# A nanobody against a Lachnospiraceae cytidylate kinase-like protein

A lysine stands out on one helix of the target, a cytidylate kinase-like family protein from Lachnospiraceae. Flanked by arginines and aromatic rings, it offers both a positive charge and a long aliphatic stem to the starting binder, a 124-residue nanobody (VHH). All structures and binding effects here are computed rather than measured, and may be mistaken.

Target sequence: MKKKLILTINREYGSGGKQIGQKLSEILDIPYYDDDIIKISSEHAAVAEEYFRVNDERPGNHILHRIVGGLRDAMDRPSLGDKLTSPDNLFRFQSEVIRELAKEQSCIFIGRCSDFVLESSGFSDFIRLYVYADLPAKVQNVCAVDGVDTREALMRVQRINKKRSDFYRYYTGEAWNDLTRYDLPVNTTDLTFDQAVELILKYLSLRGYNKEN

Starting nanobody: QVQLVESGGGLVQAGGSLRLSCAASRRLSPFGVMAWFRQAPGKEREFVAKIDLDDDTTTYGDSVKGRFTISRDKGKNTVYLQMDSLKPEDTAVYYCAADSWSESGRRASDYSYWGQGTQVTVSS

Predicted starting complex, target first:
Amino acid sequence: MKKKLILTINREYGSGGKQIGQKLSEILDIPYYDDDIIKISSEHAAVAEEYFRVNDERPGNHILHRIVGGLRDAMDRPSLGDKLTSPDNLFRFQSEVIRELAKEQSCIFIGRCSDFVLESSGFSDFIRLYVYADLPAKVQNVCAVDGVDTREALMRVQRINKKRSDFYRYYTGEAWNDLTRYDLPVNTTDLTFDQAVELILKYLSLRGYNKEN
Amino acid sequence: QVQLVESGGGLVQAGGSLRLSCAASRRLSPFGVMAWFRQAPGKEREFVAKIDLDDDTTTYGDSVKGRFTISRDKGKNTVYLQMDSLKPEDTAVYYCAADSWSESGRRASDYSYWGQGTQVTVSS
Repeated sequence: MKKKLILTINREYGSGGKQIGQKLSEILDIPYYDDDIIKISSEHAAVAEEYFRVNDERPGNHILHRIVGGLRDAMDRPSLGDKLTSPDNLFRFQSEVIRELAKEQSCIFIGRCSDFVLESSGFSDFIRLYVYADLPAKVQNVCAVDGVDTREALMRVQRINKKRSDFYRYYTGEAWNDLTRYDLPVNTTDLTFDQAVELILKYLSLRGYNKEN
Repeated sequence: QVQLVESGGGLVQAGGSLRLSCAASRRLSPFGVMAWFRQAPGKEREFVAKIDLDDDTTTYGDSVKGRFTISRDKGKNTVYLQMDSLKPEDTAVYYCAADSWSESGRRASDYSYWGQGTQVTVSS
């Protein structure tokens, strides 16, 4: 029997963490759920239903759709729509979505404090990744991806990583970039994203995770 | 369920100025974003400007840079679009948009909440 695999990826903007997560999802044949997917599926019902209609063949969306619907039904009363409009209530709902997804399947979570959510829920058998790079490398990657000059790329790197760090501390009380809290920190400064994926796959193998078991 | 209400649209002569307002019905996340988009007849919805709610960093579309200014009133959950040196090409329905989290914020698909829009017509 294949051992169930749950990965959480915290990542610095410009380090390639999302691209690495997407590559792992494809190679391991398990779905990934990032900030945008969790957010849109768990906010306004009409927006979520349109997302699921357009993306009905995306791996893992059927399970996500069912979980979100079930959680809404359990909470739904004539006035519950207003409860999901506050940021803190929305975060709590999204945390339940993450917990239920992790119970149902092997999957990858990218951001959204998923490492903290799973740890605080008593999950002990998941792998915490942190993907980072030196500032010059992050700036260069952003220049290439966004088509902006070095000054603008630097401002984006600093602004977005500040947002990610502040969001994490606000909801968890912990430092986002404390590498000692992760099972495998991955520095992509001098690695291609494919090389980083190879490193992570080797680590998973050493930890007893195999795609085909 | 954030409701967004735009105001301040209307008819103005080329070279003139107009100020749009958008009030949000509830406080947004400090990690959120508010933005303006516009849509001219027969065209796709175009990004105009955004403001990041954590530090008020502003970003503008190329067609309005230097002429439009986005700002906000933190105490009132309200965002403004000051439009100067208006051209007939600025004629469109202007939409307020908001989201509880967005790192890009340049695409309409990045936004979960939308106002009904306000018409701006610039006569030559």

Numbering is sequential along each chain, with no antibody scheme applied. Each round alters the running best, initially the starting nanobody, and is compared with it. Changes are always in the binder.

## CDR3 and the neighbouring loops

Round 1 makes S100P in CDR3, where the serine hydrogen-bonds to the target's E43. The change is predicted to be damaging, and the variant has no dependable bound pose. Proline lacks both a hydroxyl and a backbone NH and restricts the loop, any of which could upset the fit against E43.

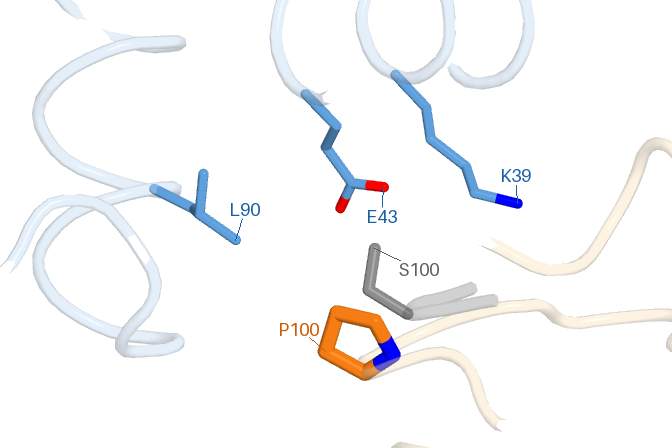
S100P near the target's K39, E43 and L90, with the old side chain gray, the new one orange and target residues blue. Here and below, any dashes link polar atoms that lie close in one sampled model; some don't hold up in repeat predictions, and the text doesn't count them.

Round 2 pairs S29V in CDR1 with W101E in CDR3. The serine rests against the target's P87, and the tryptophan lies on its K163, R164 and F167. Together they are predicted to be damaging, leaving the binder's placement uncertain. Losing the broad indole surface is a plausible cause, though the valine may contribute.

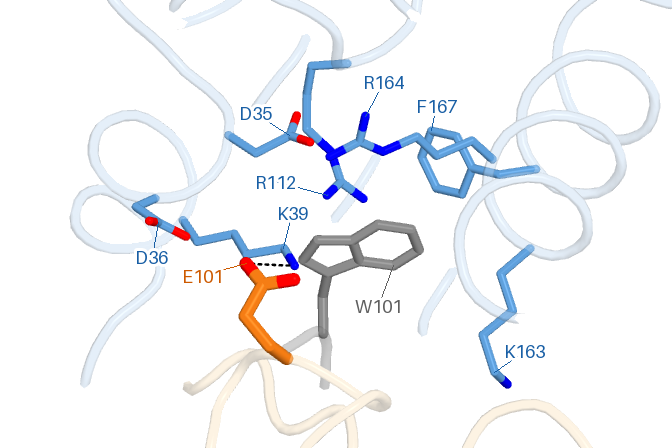
W101E with the target's K39, K163, R164 and F167.

Round 3 combines D52N in CDR2 with E103D in CDR3. D52 forms salt bridges with the target's R159 and K163, while E103 pairs with R164, touches I160 and sits near the like-charged D35. The prediction is that this is damaging, and no clear pose emerges. One change removes a charge and the other shortens an acid's reach, so either might weaken pairing with the basic helix.

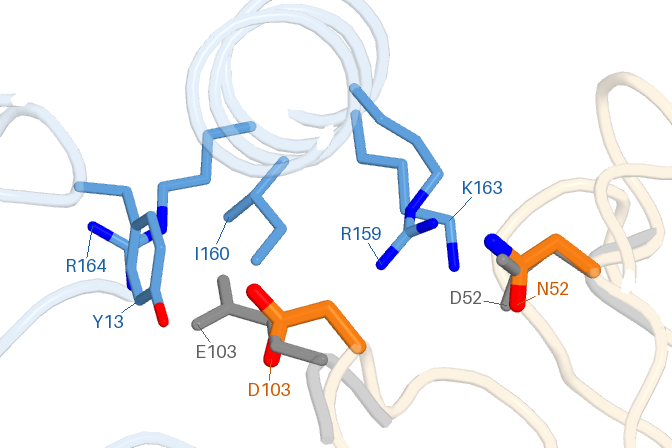
E103D and D52N, overlaid on the earlier pose, with the target's R159, I160, K163 and R164.

Round 4 tries S112D, at a CDR3 serine that only grazes the target's K39. It is predicted to be damaging, with no reliable geometry to inspect. An acid might seem to suit a lysine, but the target's E43 is also close and could repel it.

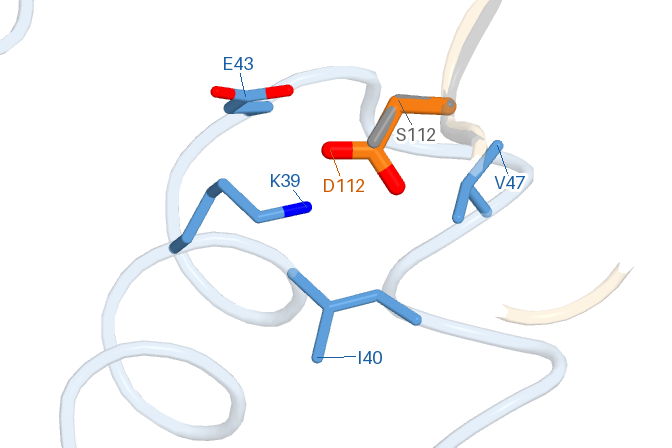
S112D, overlaid on the earlier pose, near the target's K39, E43 and V47.

## Around K163 and E43

In round 5, D52K alone replaces the aspartate that bridges to the target's R159 and K163. Reversing the charge is predicted to be damaging, and the binder no longer settles convincingly. Attraction presumably turns into repulsion; this and round 3 are both consistent with a need for an acid here.

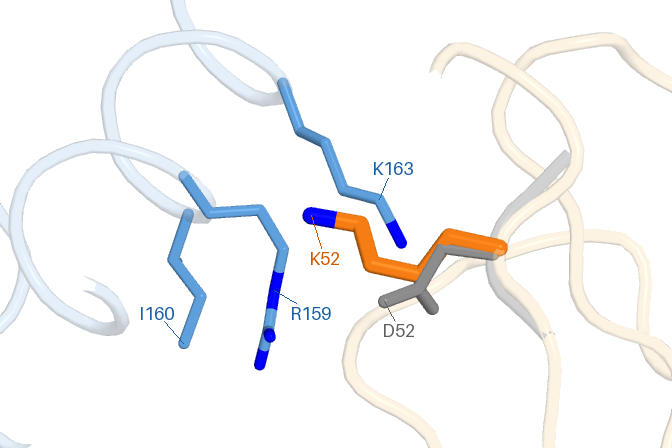
D52K, overlaid on the earlier pose, beside the target's R159, I160 and K163.

Round 6 makes Y113F in CDR3, removing the hydroxyl from a tyrosine that brushes the target's E43. This is predicted to be damaging, and the pose becomes doubtful. The hydroxyl may serve the polar surroundings, but so faint a contact explains little.

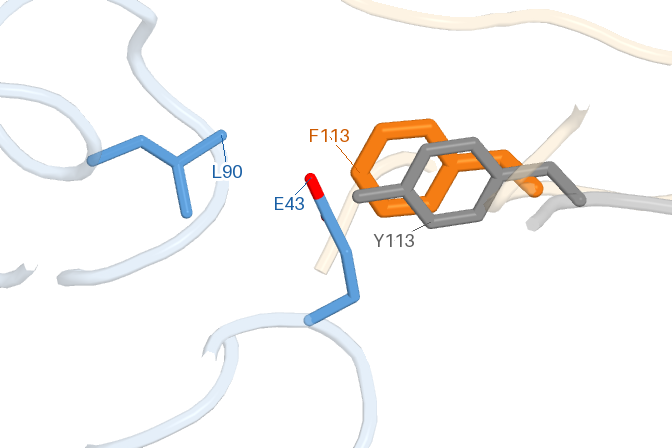
Y113F with the target's E43 and L90.

Round 7 turns to CDR1 with F31N. The phenylalanine nestles against the target's D166, F167 and Y170. Asparagine here is predicted to be damaging and yields no trustworthy complex. A small polar amide probably cannot replace a ring lying against the target's own aromatic side chains.

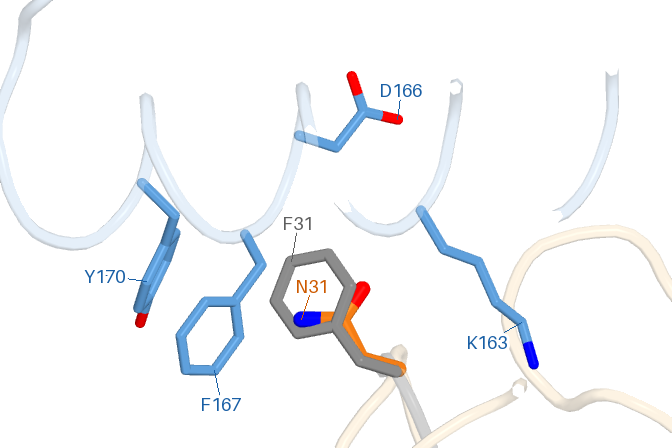
F31N, overlaid on the earlier pose, against the target's K163, D166, F167 and Y170.

Round 8 joins G32N in CDR1 to D54S in CDR2; both original residues lie at the fringe of the target's K163. The pair is predicted to be damaging, with the binding arrangement unresolved. Lost glycine flexibility or lost negative charge could be responsible, and the round cannot separate them.

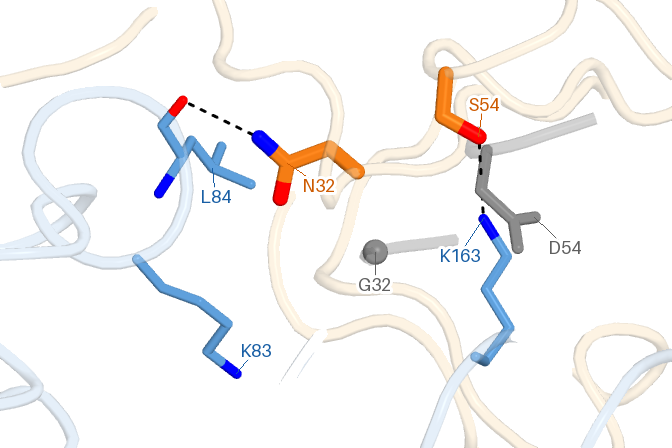
D54S and G32N with the target's K83, L84 and K163.

## CDR2 and the basic helix

Round 9 introduces T57Y in CDR2, where threonine scarcely reaches the target's R159. The change is predicted to be strongly advantageous, and the variant becomes the running best. Y57 lies against R159; elsewhere the binder's S112 meets E43, and its S102 loses a backbone hydrogen bond to K163. The likely benefit is the ring, whose flat face suits an arginine's guanidinium group and stem.

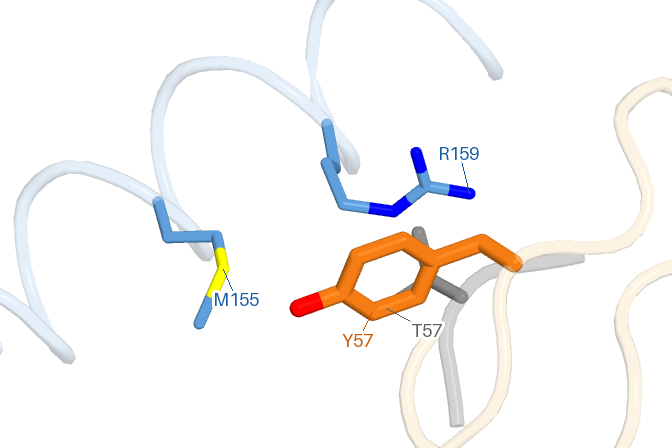
T57Y beside the target's M155 and R159.

Round 10 adds D55Y and E103D to the design carrying Y57. D55 in CDR2 has a salt bridge with the target's R159, while E103 lies along I160 and R164, pairing with the latter. This combination is predicted to be strongly damaging, and no credible pose is found. Both changes threaten arginine pairings, but E103D again comes with a partner, so its share is unknown.

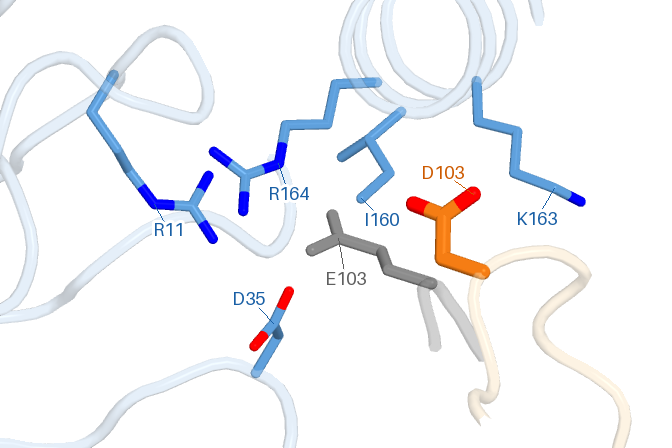
E103D, overlaid on the earlier pose, with the target's D35, I160, K163 and R164.

## The P87 and E43 side of the site

Round 11 tests G32Y, at a glycine with no consistent target contact in the running best. The added ring is predicted to be damaging. It only skims the target's P87 and L90, while the binder's W101 leaves F167 and picks up I160, and its E103 meets Y13. Bulk here seems to shift the neighbouring loop for little return, and round 8 also fits a preference for glycine.

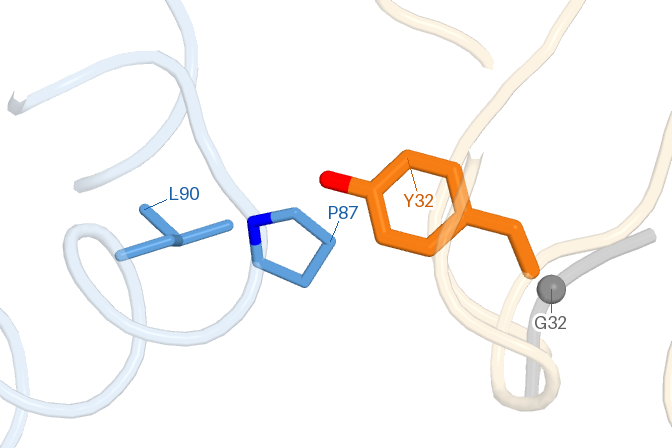
G32Y near the target's P87 and L90.

Round 12 makes S100R, again replacing the serine that hydrogen-bonds to the target's E43. Arginine is predicted to be damaging. It reaches T85 instead, resting on it and bonding to its backbone. The binder's W101 trades K163 for E43, L90 and R112, while D99 loses its packing with K39 and S112 with E43. CDR3 appears to be displaced; with the proline result, this suggests that a small hydrogen-bonding residue fits best.

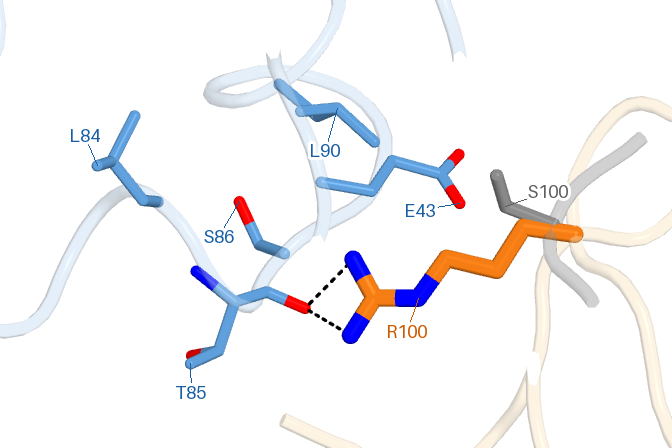
S100R with the target's E43, T85 and L90.

Round 13 places Y113K where the tyrosine lightly touches the target's E43. The result is predicted to be strongly damaging, even though K113 forms a salt bridge with E43. That bridge does not explain the outcome. Since phenylalanine also fares worse, the ring and hydroxyl may both matter, perhaps in supporting CDR3.

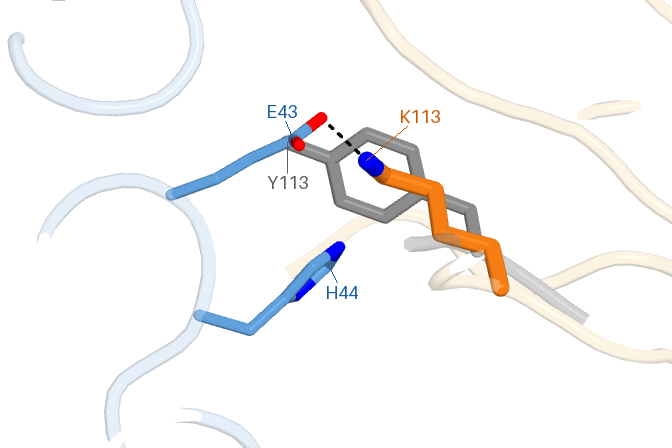
Y113K beside the target's E43 and H44.

In round 14, S112P replaces a serine that now sits against the target's E43. The substitution is predicted to be damaging. Proline contacts V47 instead, and this nonpolar touch may not repay a constrained backbone and the lost E43 contact. Neither it nor aspartate improves on the small, neutral serine.

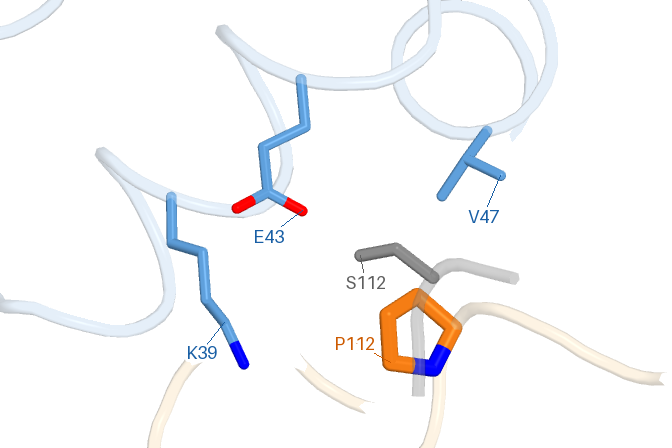
S112P with the target's K39, E43 and V47.

## CDR1 and the aromatic contacts

Round 15 couples L28N in CDR1 with W101Y. The leucine makes glancing contact with the target's P87, and the tryptophan covers K163 and F167. The two are predicted to be strongly damaging, and the complex cannot be placed with confidence. Tyrosine may be too small to stand in for the indole, but the loss of leucine could matter as much.

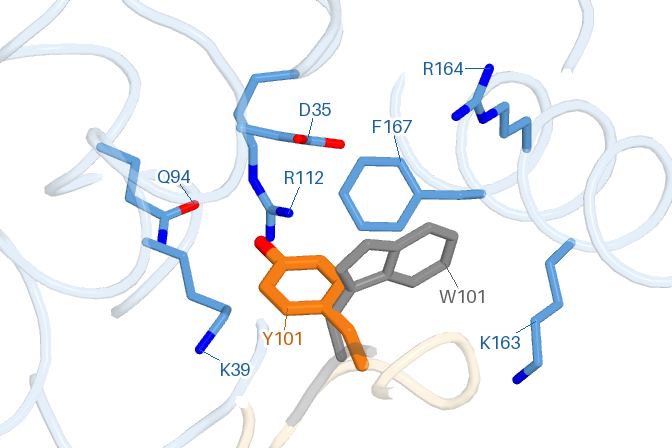
W101Y, overlaid on the earlier pose, among the target's K39, K163, R164 and F167.

Round 16 makes Y57S, exchanging the ring that lies on the target's R159 for a short side chain. Serine is predicted to be strongly damaging. It does hydrogen-bond to R159, and the binder's W101 and S102 gain backbone hydrogen bonds to K39 and K163, respectively. With threonine and serine both far behind tyrosine, broad contact with the arginine appears to be worth more than these bonds.

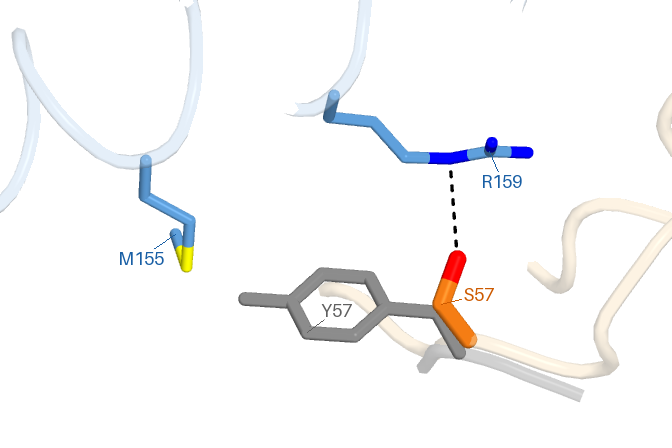
Y57S beside the target's M155 and R159.

Round 17 brings R26N in CDR1 together with R107Y in CDR3. R26 leans on the target's T85 and hydrogen-bonds to its side chain and backbone, whereas R107 has no lasting target contact. The pair is predicted to be advantageous, and both changes enter the running best. N26 keeps a hydrogen bond to T85, and Y107 stays clear of the target. The binder's F31 and S102 gain backbone hydrogen bonds to K163, while E103 loses its packing on R164. Shedding positive charge may help against a basic site, but neither change can be credited alone.

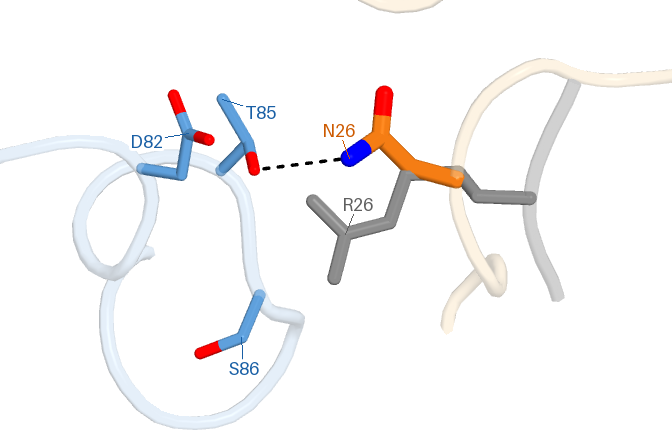
R26N near the target's D82, T85 and S86.

Round 18 applies L28E and, in CDR3, D110E. L28 just reaches the target's P87, and D110 is at the edge of K39. These changes are predicted to be strongly damaging, leaving no well-defined pose. Such marginal contacts do not account for it. As in round 15, the leucine is gone, so it may help shape CDR1, though it is never changed alone.

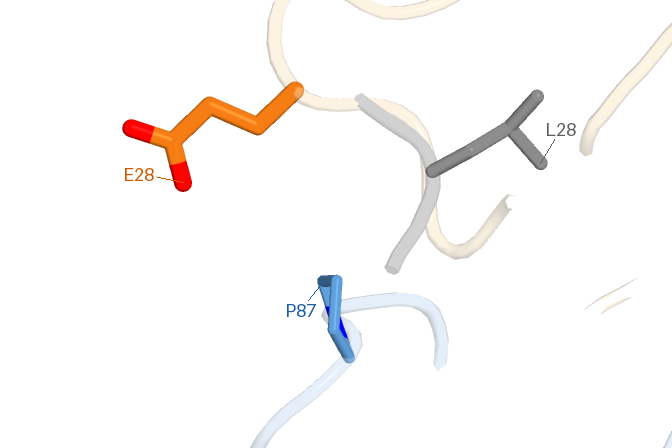
L28E, overlaid on the earlier pose, near the target's P87.

## The interface as a whole

The overall best is the round 17 design, carrying R26N, T57Y and R107Y. It is predicted to be strongly advantageous relative to the start, although its modelled interface is only moderately certain.

Final nanobody: QVQLVESGGGLVQAGGSLRLSCAASNRLSPFGVMAWFRQAPGKEREFVAKIDLDDDYTTYGDSVKGRFTISRDKGKNTVYLQMDSLKPEDTAVYYCAADSWSESGRYASDYSYWGQGTQVTVSS

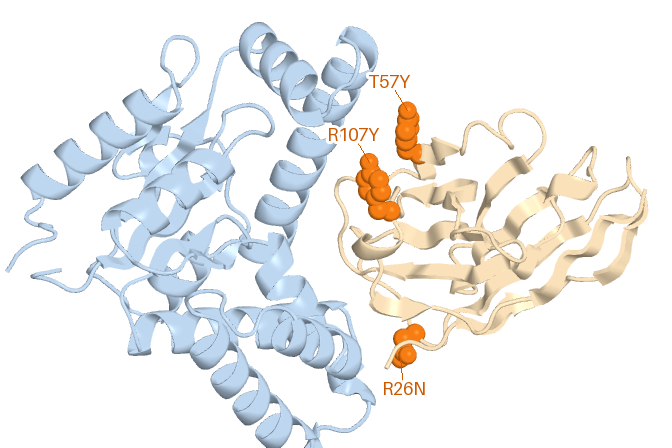
The whole final complex, with the target pale blue, the binder pale orange and side chains that differ from the start as orange spheres.

Along the target's basic helix, the predictions favor acids accompanied by aromatic rings. The binder's D52 and D55 pair with R159, and E103 with R164. Tyrosine at 57 covers R159 and M155 and is the best-supported gain. F31 lies against K163, D166, F167 and Y170, and W101 against K163, R164 and F167. Of these positions, only 31, 52 and 57 are tested singly, so the case for the others is less direct.

On the other side, the predictions favor small serines at 100 and 112, with S100 hydrogen-bonding to the target's E43, and tyrosine at 113 against E43 and H44. The binder's D99, never varied, pairs with K39. Asparagine at 26 suffices for a hydrogen bond to T85, and is favored in company with Y107.

The predictions argue against positive charge at 52, small polar replacements for the rings at 31 and 57, bulk at 32 or 100, proline at 100 or 112, an acid at 112 and, less surely, loss of L28. An added salt bridge or hydrogen bond does not by itself improve predicted binding here, least of all when it costs a well-placed aromatic ring.